# A nanobody against a bacterial CheX-like domain

The binder covered a mostly helical surface of a bacterial chemotaxis phosphatase CheX-like domain-containing protein. Hydrophobic side chains lay among acidic and other polar groups there, bordered by loops and a strand. All structures and binding effects described here were predicted by computation rather than measured.

Target sequence: MAMQGMSYKSEIYKAAAETFEITCFLFPIEEEEVDNQSKEQLLLSNMKSMVEFSGATDGMVILTPSKSLLNAMAGNMLGIDEPNKDEKEEALCEVANIISGNIAPIFSKKGELCYISPPQLFSNGEKSTKNITNSLKETVRIFLDEGAADIEVHYQV

Starting nanobody (VHH): QVQLVESGGGLVQAGGSLRLSCAASGYNFEILYMGWFRQAPGKEREGVAAMGSPVGRTLYADSVKGRFTISRDKGKNTVYLQMDSLKPEDTATYYCAAVLRTAYSAYGLQWGQGTQVTVSS

This is the structural model for those sequences.
């Protein structure tokens, strides 16, 4: 378990950044290089994924891409110029699985099994809630050349 | 675990060619995505080329389009980067990276150790 003052933000960021780079060929940029339209697109996003993890520590990973990022993810991963809703959902689920599979072990001790659930998508986001008692939250925002994403990790202490 | 091993780097004059290879070895895995990345001294790592699974999807950095070609052996866990018309600006350590699927893990991220490419004027 994390000691007081410890943060998992850098590990979460690394897992997310490397996933986008390798699967989608999308690369991090500095926040000051991001125009306000990209930042505003995060406020308009309705598509989120949630992946639960369990083992030594129970938790969940919520991935929220901007509309432009979701479009670029699906386009690059599937080879489609104008991906439809189903194609965007497919890409989001795959990226969510990859990111979550690399985040969950951060909370496990050596030799402990760690399990992740299939992704659950939220068309409206606000209707899906999960209550984890005695939990902490880490949130990482990553800016990429086609948009942005928030990665929220909730884990039980 | 799965290891990625790059080969084919070296010293070459500007205008020359090199072919890099990245071989994945290990037990009970499937490669889903592979790409080539590079890092010059004092610079951040940048993407060069990527290839997804399913086969046929390729992406390139603008700086290498038309000069570099990524490809994959059929039925093998080896990806290549053919580098033609090399420039001194291409000098860097080249890394391959992959997203893997294993038996119980949903996915894994793996990087090779890198191979040096030096392009002299």
């Amino acid at each position: 378990m994390a000691m007081q003052g410890m943060s998992y933000k850098s590990e979460i960021y690394k897992a997310a950044a490397e996933t986008f780079e390798i699967t989608c060929f999308l690369f991090p940029i500095e926040e000051e290089e991001v125009d306000n339209q990209s930042k505003e697109q995060l406020l308009l996003s309705n598509m989120k994924s949630m992946v639960e993890f369990s083992g030594a520590t129970d938790g969940m990973v919520i991935l929220t891409p901007s509309k432009s990022l979701l479009n670029a993810m699906a386009g690059n991963m599937l080879g489609i110029d104008e991906p439809n809703k189903d194609e965007k959902e497919e890409a989001l689920c795959e990226v969510a699985n990859i990111i979550s599979g690399n985040i969950a072990p951060i909370f496990s001790k050596k030799g402990e099994l760690c399990y992740i659930s299939p992704p659950q998508l939220f068309s409206n986001g606000e209707k899906s809630t999960k209550n984890i008692t005695n939990s902490l939250k880490e949130t990482v925002r990553i800016f990429l050349d086609e948009g942005a994403a928030d990665i929220e990790v909730h884990y039980q202490v | 675990q799965v290891q990625l091993v790059e080969s084919g780097g070296g010293l070459v004059q500007a205008g020359g060619s090199l072919r890099l290879s990245c071989a994945a070895s290990g037990y009970n895995f499937e490669i889903l995505y592979m790409g080539w990345f590079r890092q010059a001294p004092g610079k951040e790592r940048e993407g060069v080329a990527a290839m997804g699974s399913p086969v046929g999807r390729t992406l390139y950095a603008d700086s290498v389009k038309g000069r570099f070609t990524i490809s994959r052996d059929k039925g093998k866990n080896t990806v290549y980067l053919q580098m033609d018309s090399l420039k001194p600006e291409d000098t860097a350590t080249y890394y391959c990276a992959a997203v893997l699927r294993t038996a119980y893990s949903a996915y894994g991220l793996q990087w090779g150790q890198g191979t040096q490419v030096t392009v002299s004027s």

Numbering is sequential along each chain, not by an antibody scheme. Each round made substitutions in the reference, the best binder so far, and they were carried forward only if they improved on it.

## CDR3 and CDR2 across the helical face

Round 1 tried A106G/G108N/L109Y, and predicted affinity fell far below that of the reference. In CDR3, L109 had rested against target E18 and N102. Tyrosine added target A15 and I22, with hydrogen bonds to K14 and N102, while binder positions 106 and 108 stayed peripheral. However, binder Y33 lost target I22 and binder V99 lost target T23, so the larger ring may have disturbed nearby packing.

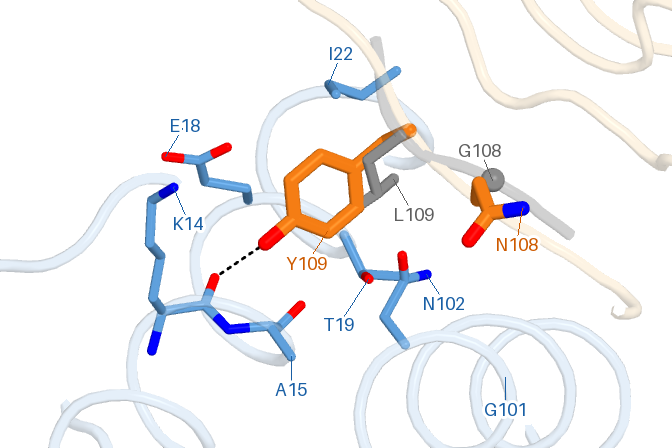
L109Y and G108N near target A15, E18 and N102, with old side chains gray, new ones orange and target residues blue. Only one of the repeated predictions is pictured each time, with dashes for its possible hydrogen bonds; the description keeps to bonds found in a majority of the models.

For L59F/V99P/Y107F in round 2, the call was that predicted binding went sharply down. Binder V99 had touched target I22, T23 and I98, whereas proline kept only I98. Without its hydroxyl, the ring at binder 107 left target N97 and I98 for I116. F59 in CDR2 kept leucine's partners, making CDR3 the likelier source of trouble.

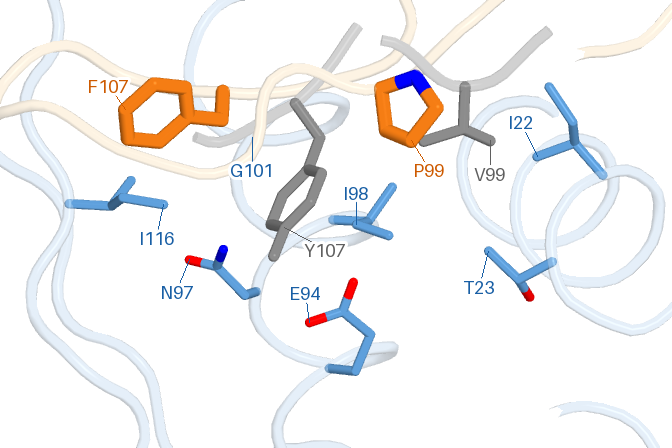
Y107F and V99P with target I22, T23, N97, I98 and I116.

The bottom line on round 3, L59F/A97D/Y107K/L109V, was much poorer predicted binding. Binder A97 had sat against target I22, which aspartate only grazed, and binder K107 found no lasting partner. The nanobody shifted, and its Y33 lost a hydrogen bond to target E94. Charged groups probably suited this hydrophobic patch badly.

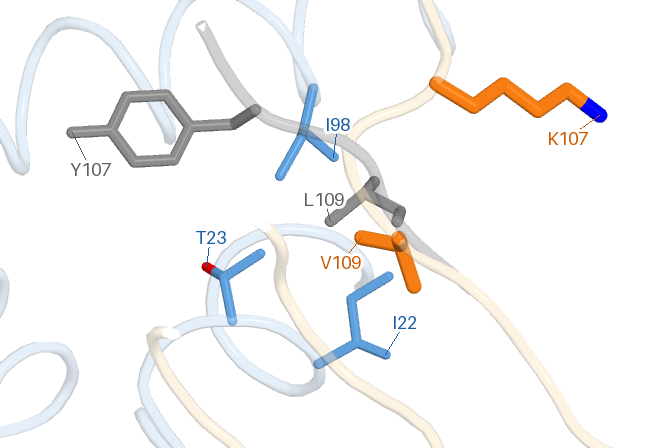
L109V and Y107K near target I22, T23 and I98, with the old binder laid onto the new pose.

Round 4 modified the binder through R57F/Y107E/L109N, and its computed affinity fell steeply. Binder 57 moved from target G79 to M77 and L78, and binder N109 touched target I22 and N102 without hydrogen bonding. Glutamate at binder 107 lost the tyrosine's contacts, plausibly a costly exchange near the acidic target E94.

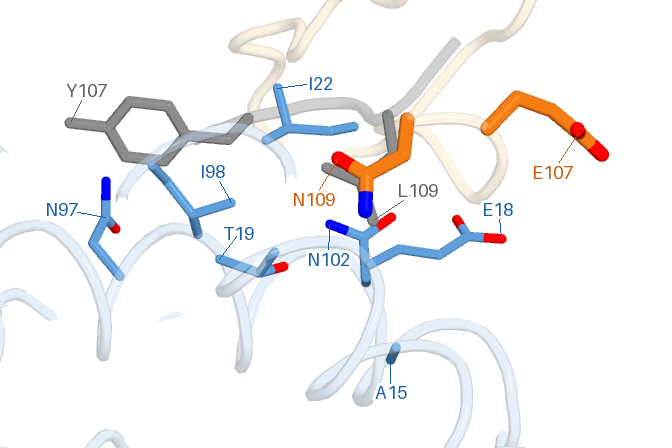
L109N and Y107E with target I22, N97, I98 and N102.

Round 5 entered L59H/A106Q/Y107H, and the predicted verdict was an impaired binder. The new side chains hydrogen bonded, respectively, to the target's N76 backbone, C114 backbone and N97. Yet binder Y33 and W111 lost target I22, and binder V99 lost target T23. The polar gains apparently did not repay the lost packing.

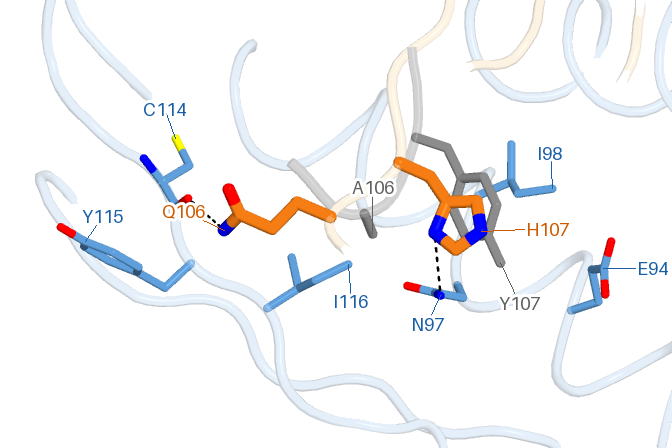
Y107H and A106Q with target N97, I98 and C114.

With A50F/R57L/V99F in place in round 6, the target was predicted to be engaged far worse than by the reference. Binder A50 had lain against target F25, and binder V99 against the helices. Two large rings may have crowded these sites, but the variant could not be placed reliably, leaving no contacts to check.

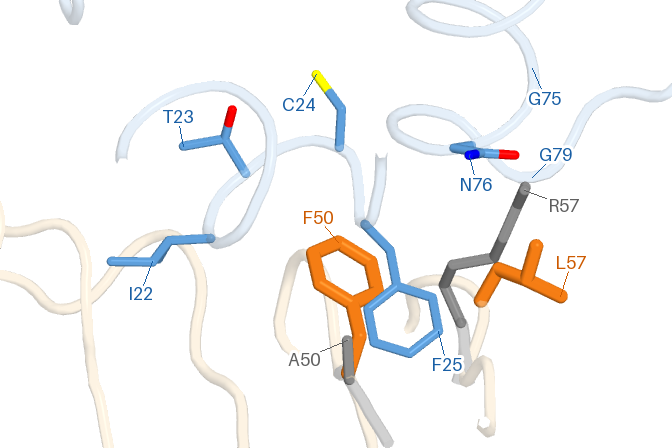
R57L and A50F with target F25, N76 and G79.

Round 7 tried G52N/G108I/L109N, and predicted affinity was raised relative to the reference. In CDR2, G52 had lacked a lasting contact, whereas asparagine hydrogen bonded to the backbone of target M77. Binder N109 gave up leucine's contact with target E18 but bonded to T19 and N102, as an amide that both donates and accepts can. Binder I108 only brushed the target. The asparagines probably supplied the gain, although neither was isolated, and N109 had formed no such bonds in round 4. This variant became the reference.

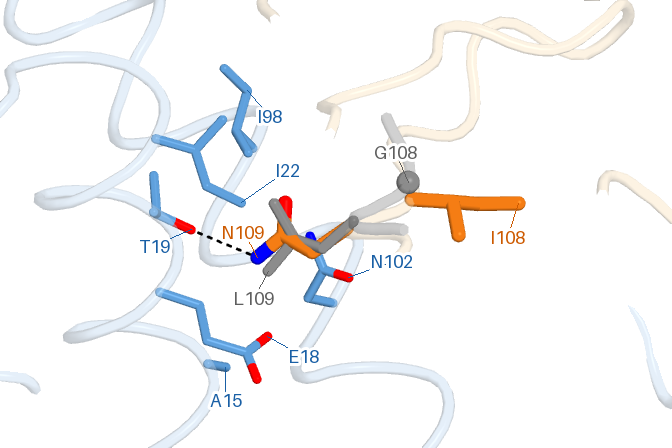
L109N and G108I with target E18, T19 and N102.

## CDR1 and the neighbouring loops

The call for round 8, Y33I/L59D/Y107I/N109K, was that expected binding went far down. In CDR1, Y33 had contacted target T23, M77 and I98 and hydrogen bonded to E94. Removing both tyrosines and the binder's N109 amide probably cost too much, but no dependable arrangement emerged to show how.

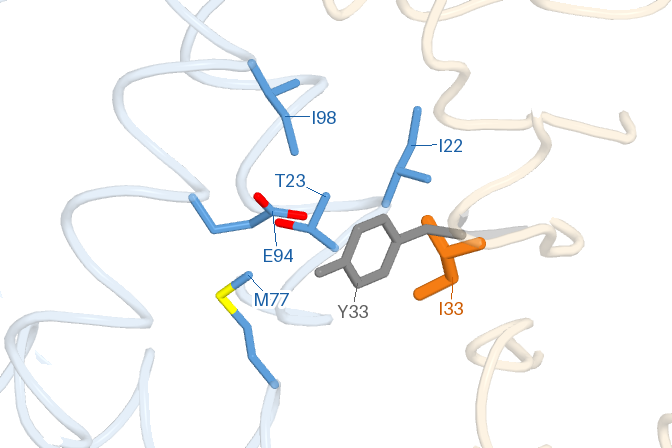
Y33I near target T23, M77, E94 and I98, with the variant laid onto the earlier design's pose.

For A50V/L59K/N109L in round 9, the bottom line was poorer modelled binding. Binder V50 added target I22, and binder K59 kept leucine's partners. Binder L109 retained a backbone hydrogen bond to target N102 but lost the side-chain bonds to T19 and N102, supporting the inference that the amide mattered.

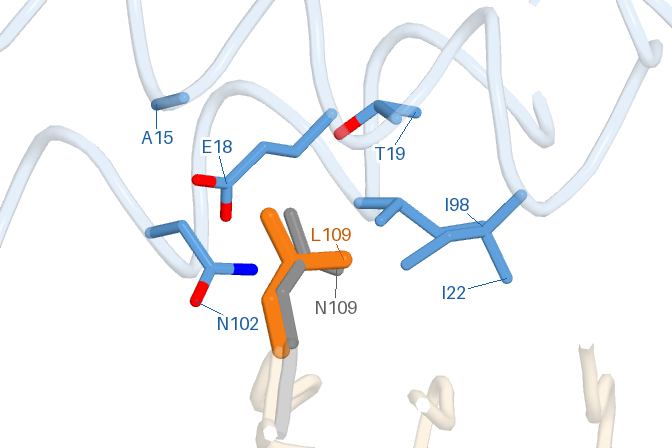
N109L with target A15, T19 and N102.

Round 10 altered the binder through Y33V/N52T/Y107W, and predicted affinity dropped greatly. Binder V33 reached only target I22 and T23, giving up M77, I98 and the E94 bond. Binder T52 bonded to the target backbone at N76 instead of M77. Binder W107 kept tyrosine's partners, while binder N109 lost a bond to target N102. Shortening residue 33 seemed the likeliest cost.

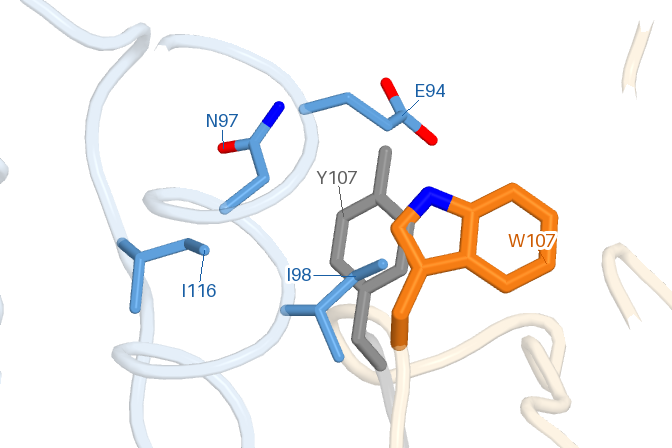
Y107W with target E94, N97, I98 and I116.

The entry for round 11 was R57Y/A98V/V99I/N109Q, and its computed verdict was a weaker binder. Binder Y57 added target N76, while binder positions 98 and 99 kept their partners. The longer Q109 preserved the bond to target T19 but not the side-chain bond to target N102, suggesting that the amide's reach mattered too.

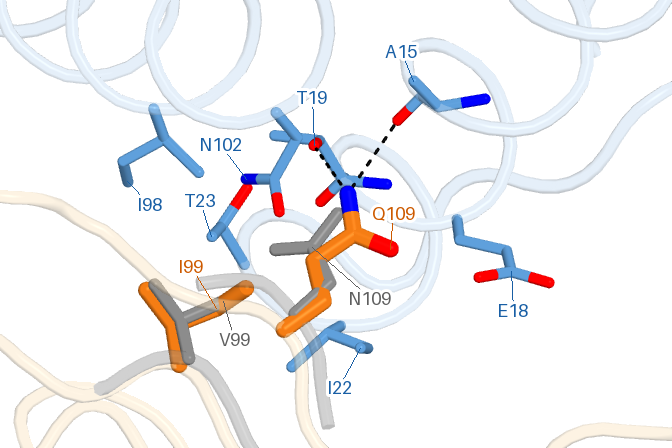
N109Q and V99I with target T19, I22, I98 and N102.

## CDR2 at the target's loops, and contacts beyond

With L32F/N52F/R57K/L59P in round 12, predicted engagement was worse than for the reference. Binder F52 spread over target T23, C24, F25 and N76, but its ring could not replace the hydrogen bond to M77. Binder P59 lost target N76, K57 stayed against target G79, and binder F32 had no lasting contact. The added hydrophobic surface apparently failed to cover the losses.

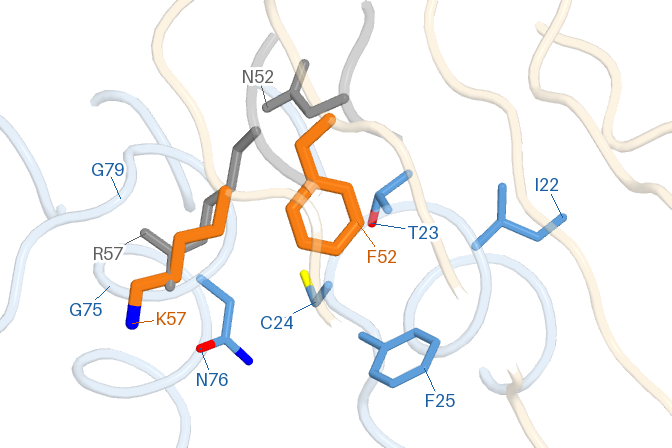
N52F and R57K with target T23, C24, F25, N76 and G79.

Round 13 tried A50G/R57Y/I108T, and predicted affinity was neither appreciably raised nor lowered. Glycine loosened the contact with target F25, tyrosine added target N76 to G79, and threonine still only skimmed target N102. Small effects may have cancelled. The reference stayed unchanged.

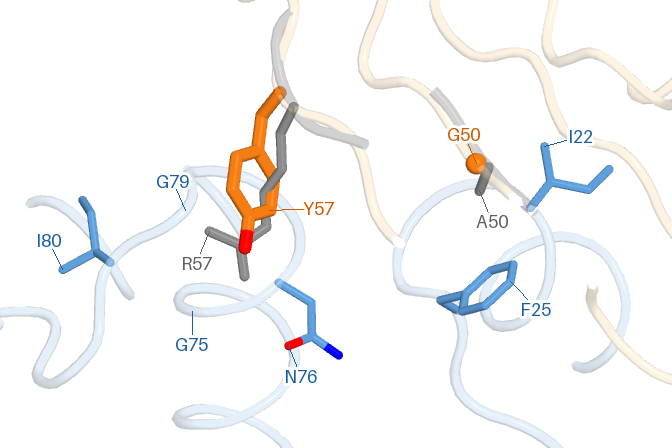
R57Y and A50G with target F25, N76 and G79.

Round 14, Y33F/A50F/L59I/N109F, came down to much poorer predicted binding. The rings at binder 50 and 109 touched more of the target, but binder F33 lacked the hydroxyl for target E94, and F109 lost the bonds to target T19 and N102. Framework W111 also lost target E18. Extra bulk seemed a poor replacement for matched polar groups.

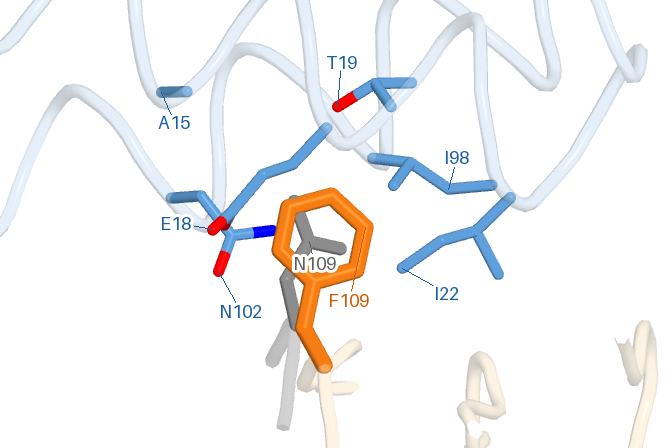
N109F with target E18, T19, I22, I98 and N102.

In round 15, the call for Y33I/R57G/L59A/Y107S was that modelled binding went steeply down. Binder I33 kept only target T23, binder G57 lost contact, and binder A59 kept only target F25. Binder S107 hydrogen bonded to target N97, and other contacts appeared, but the smaller side chains probably left too much surface uncovered.

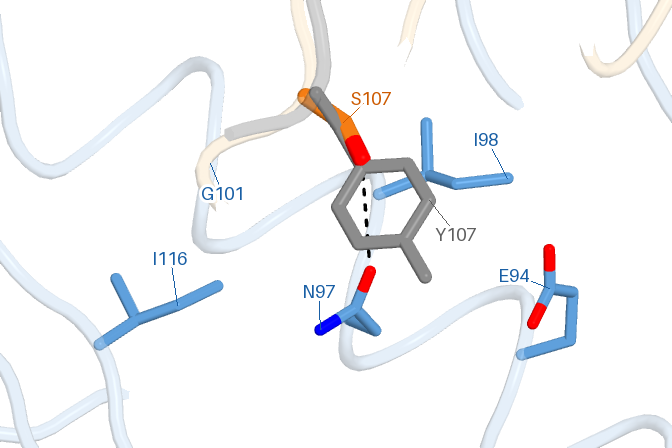
Y107S with target E94, N97 and I98.

Round 16 changed the binder through M34V/R57N/Y104D/A106N, and its predicted affinity rose. Binder R57 had leaned on target G79, whereas asparagine hydrogen bonded to the target's N76 backbone and touched L78. Binder 106, previously without a lasting partner, bonded to the backbone of target C114. V34 only grazed the target, and D104 made no steady contact. Round 5 had reached the same backbones while losing packing elsewhere, so preserving it may explain the difference. No substitution was isolated, and all four were kept.

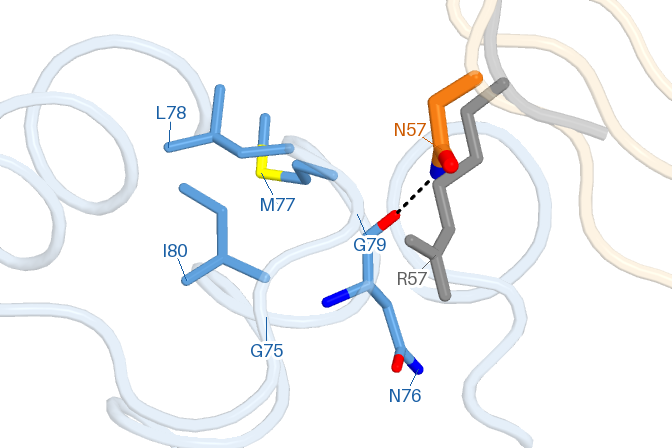
R57N with target N76, M77, L78 and G79.

## The whole interface

The best design overall combined the substitutions of rounds 7 and 16 and was predicted to bind better than the start, with a confidently modelled interface.

Its sequence: QVQLVESGGGLVQAGGSLRLSCAASGYNFEILYVGWFRQAPGKEREGVAAMNSPVGNTLYADSVKGRFTISRDKGKNTVYLQMDSLKPEDTATYYCAAVLRTADSNYINQWGQGTQVTVSS

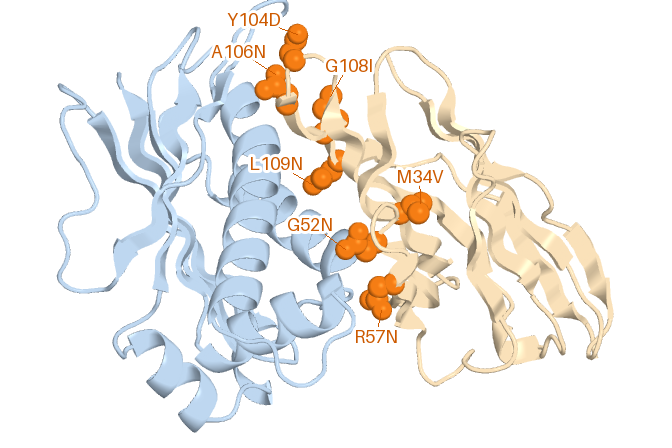
The whole final complex, with the target pale blue, the binder pale orange and side chains differing from the start as orange spheres.

The predictions favored a snug hydrophobic centre, with compact binder A97 and V99 against target I22, and binder A50 and L59 against target F25. They favored tyrosine at binder 33, bonding to target E94, and at 107, covering target N97 and I98. Every variant replacing binder Y33, L59 or Y107 fared worse, though always with other substitutions present. In the framework, F37 and W111 covered target I22 and R45 paired with target E21, but none was varied.

Around this centre, the predictions favored short amides: asparagine at binder 109 for target T19 and N102, and at 52, 57 and 106 for exposed target backbone. They disfavored combinations that put large rings at binder 50 or 109, placed charges at 97 or 107, or gained new contacts at the expense of established hydrogen bonds and packing.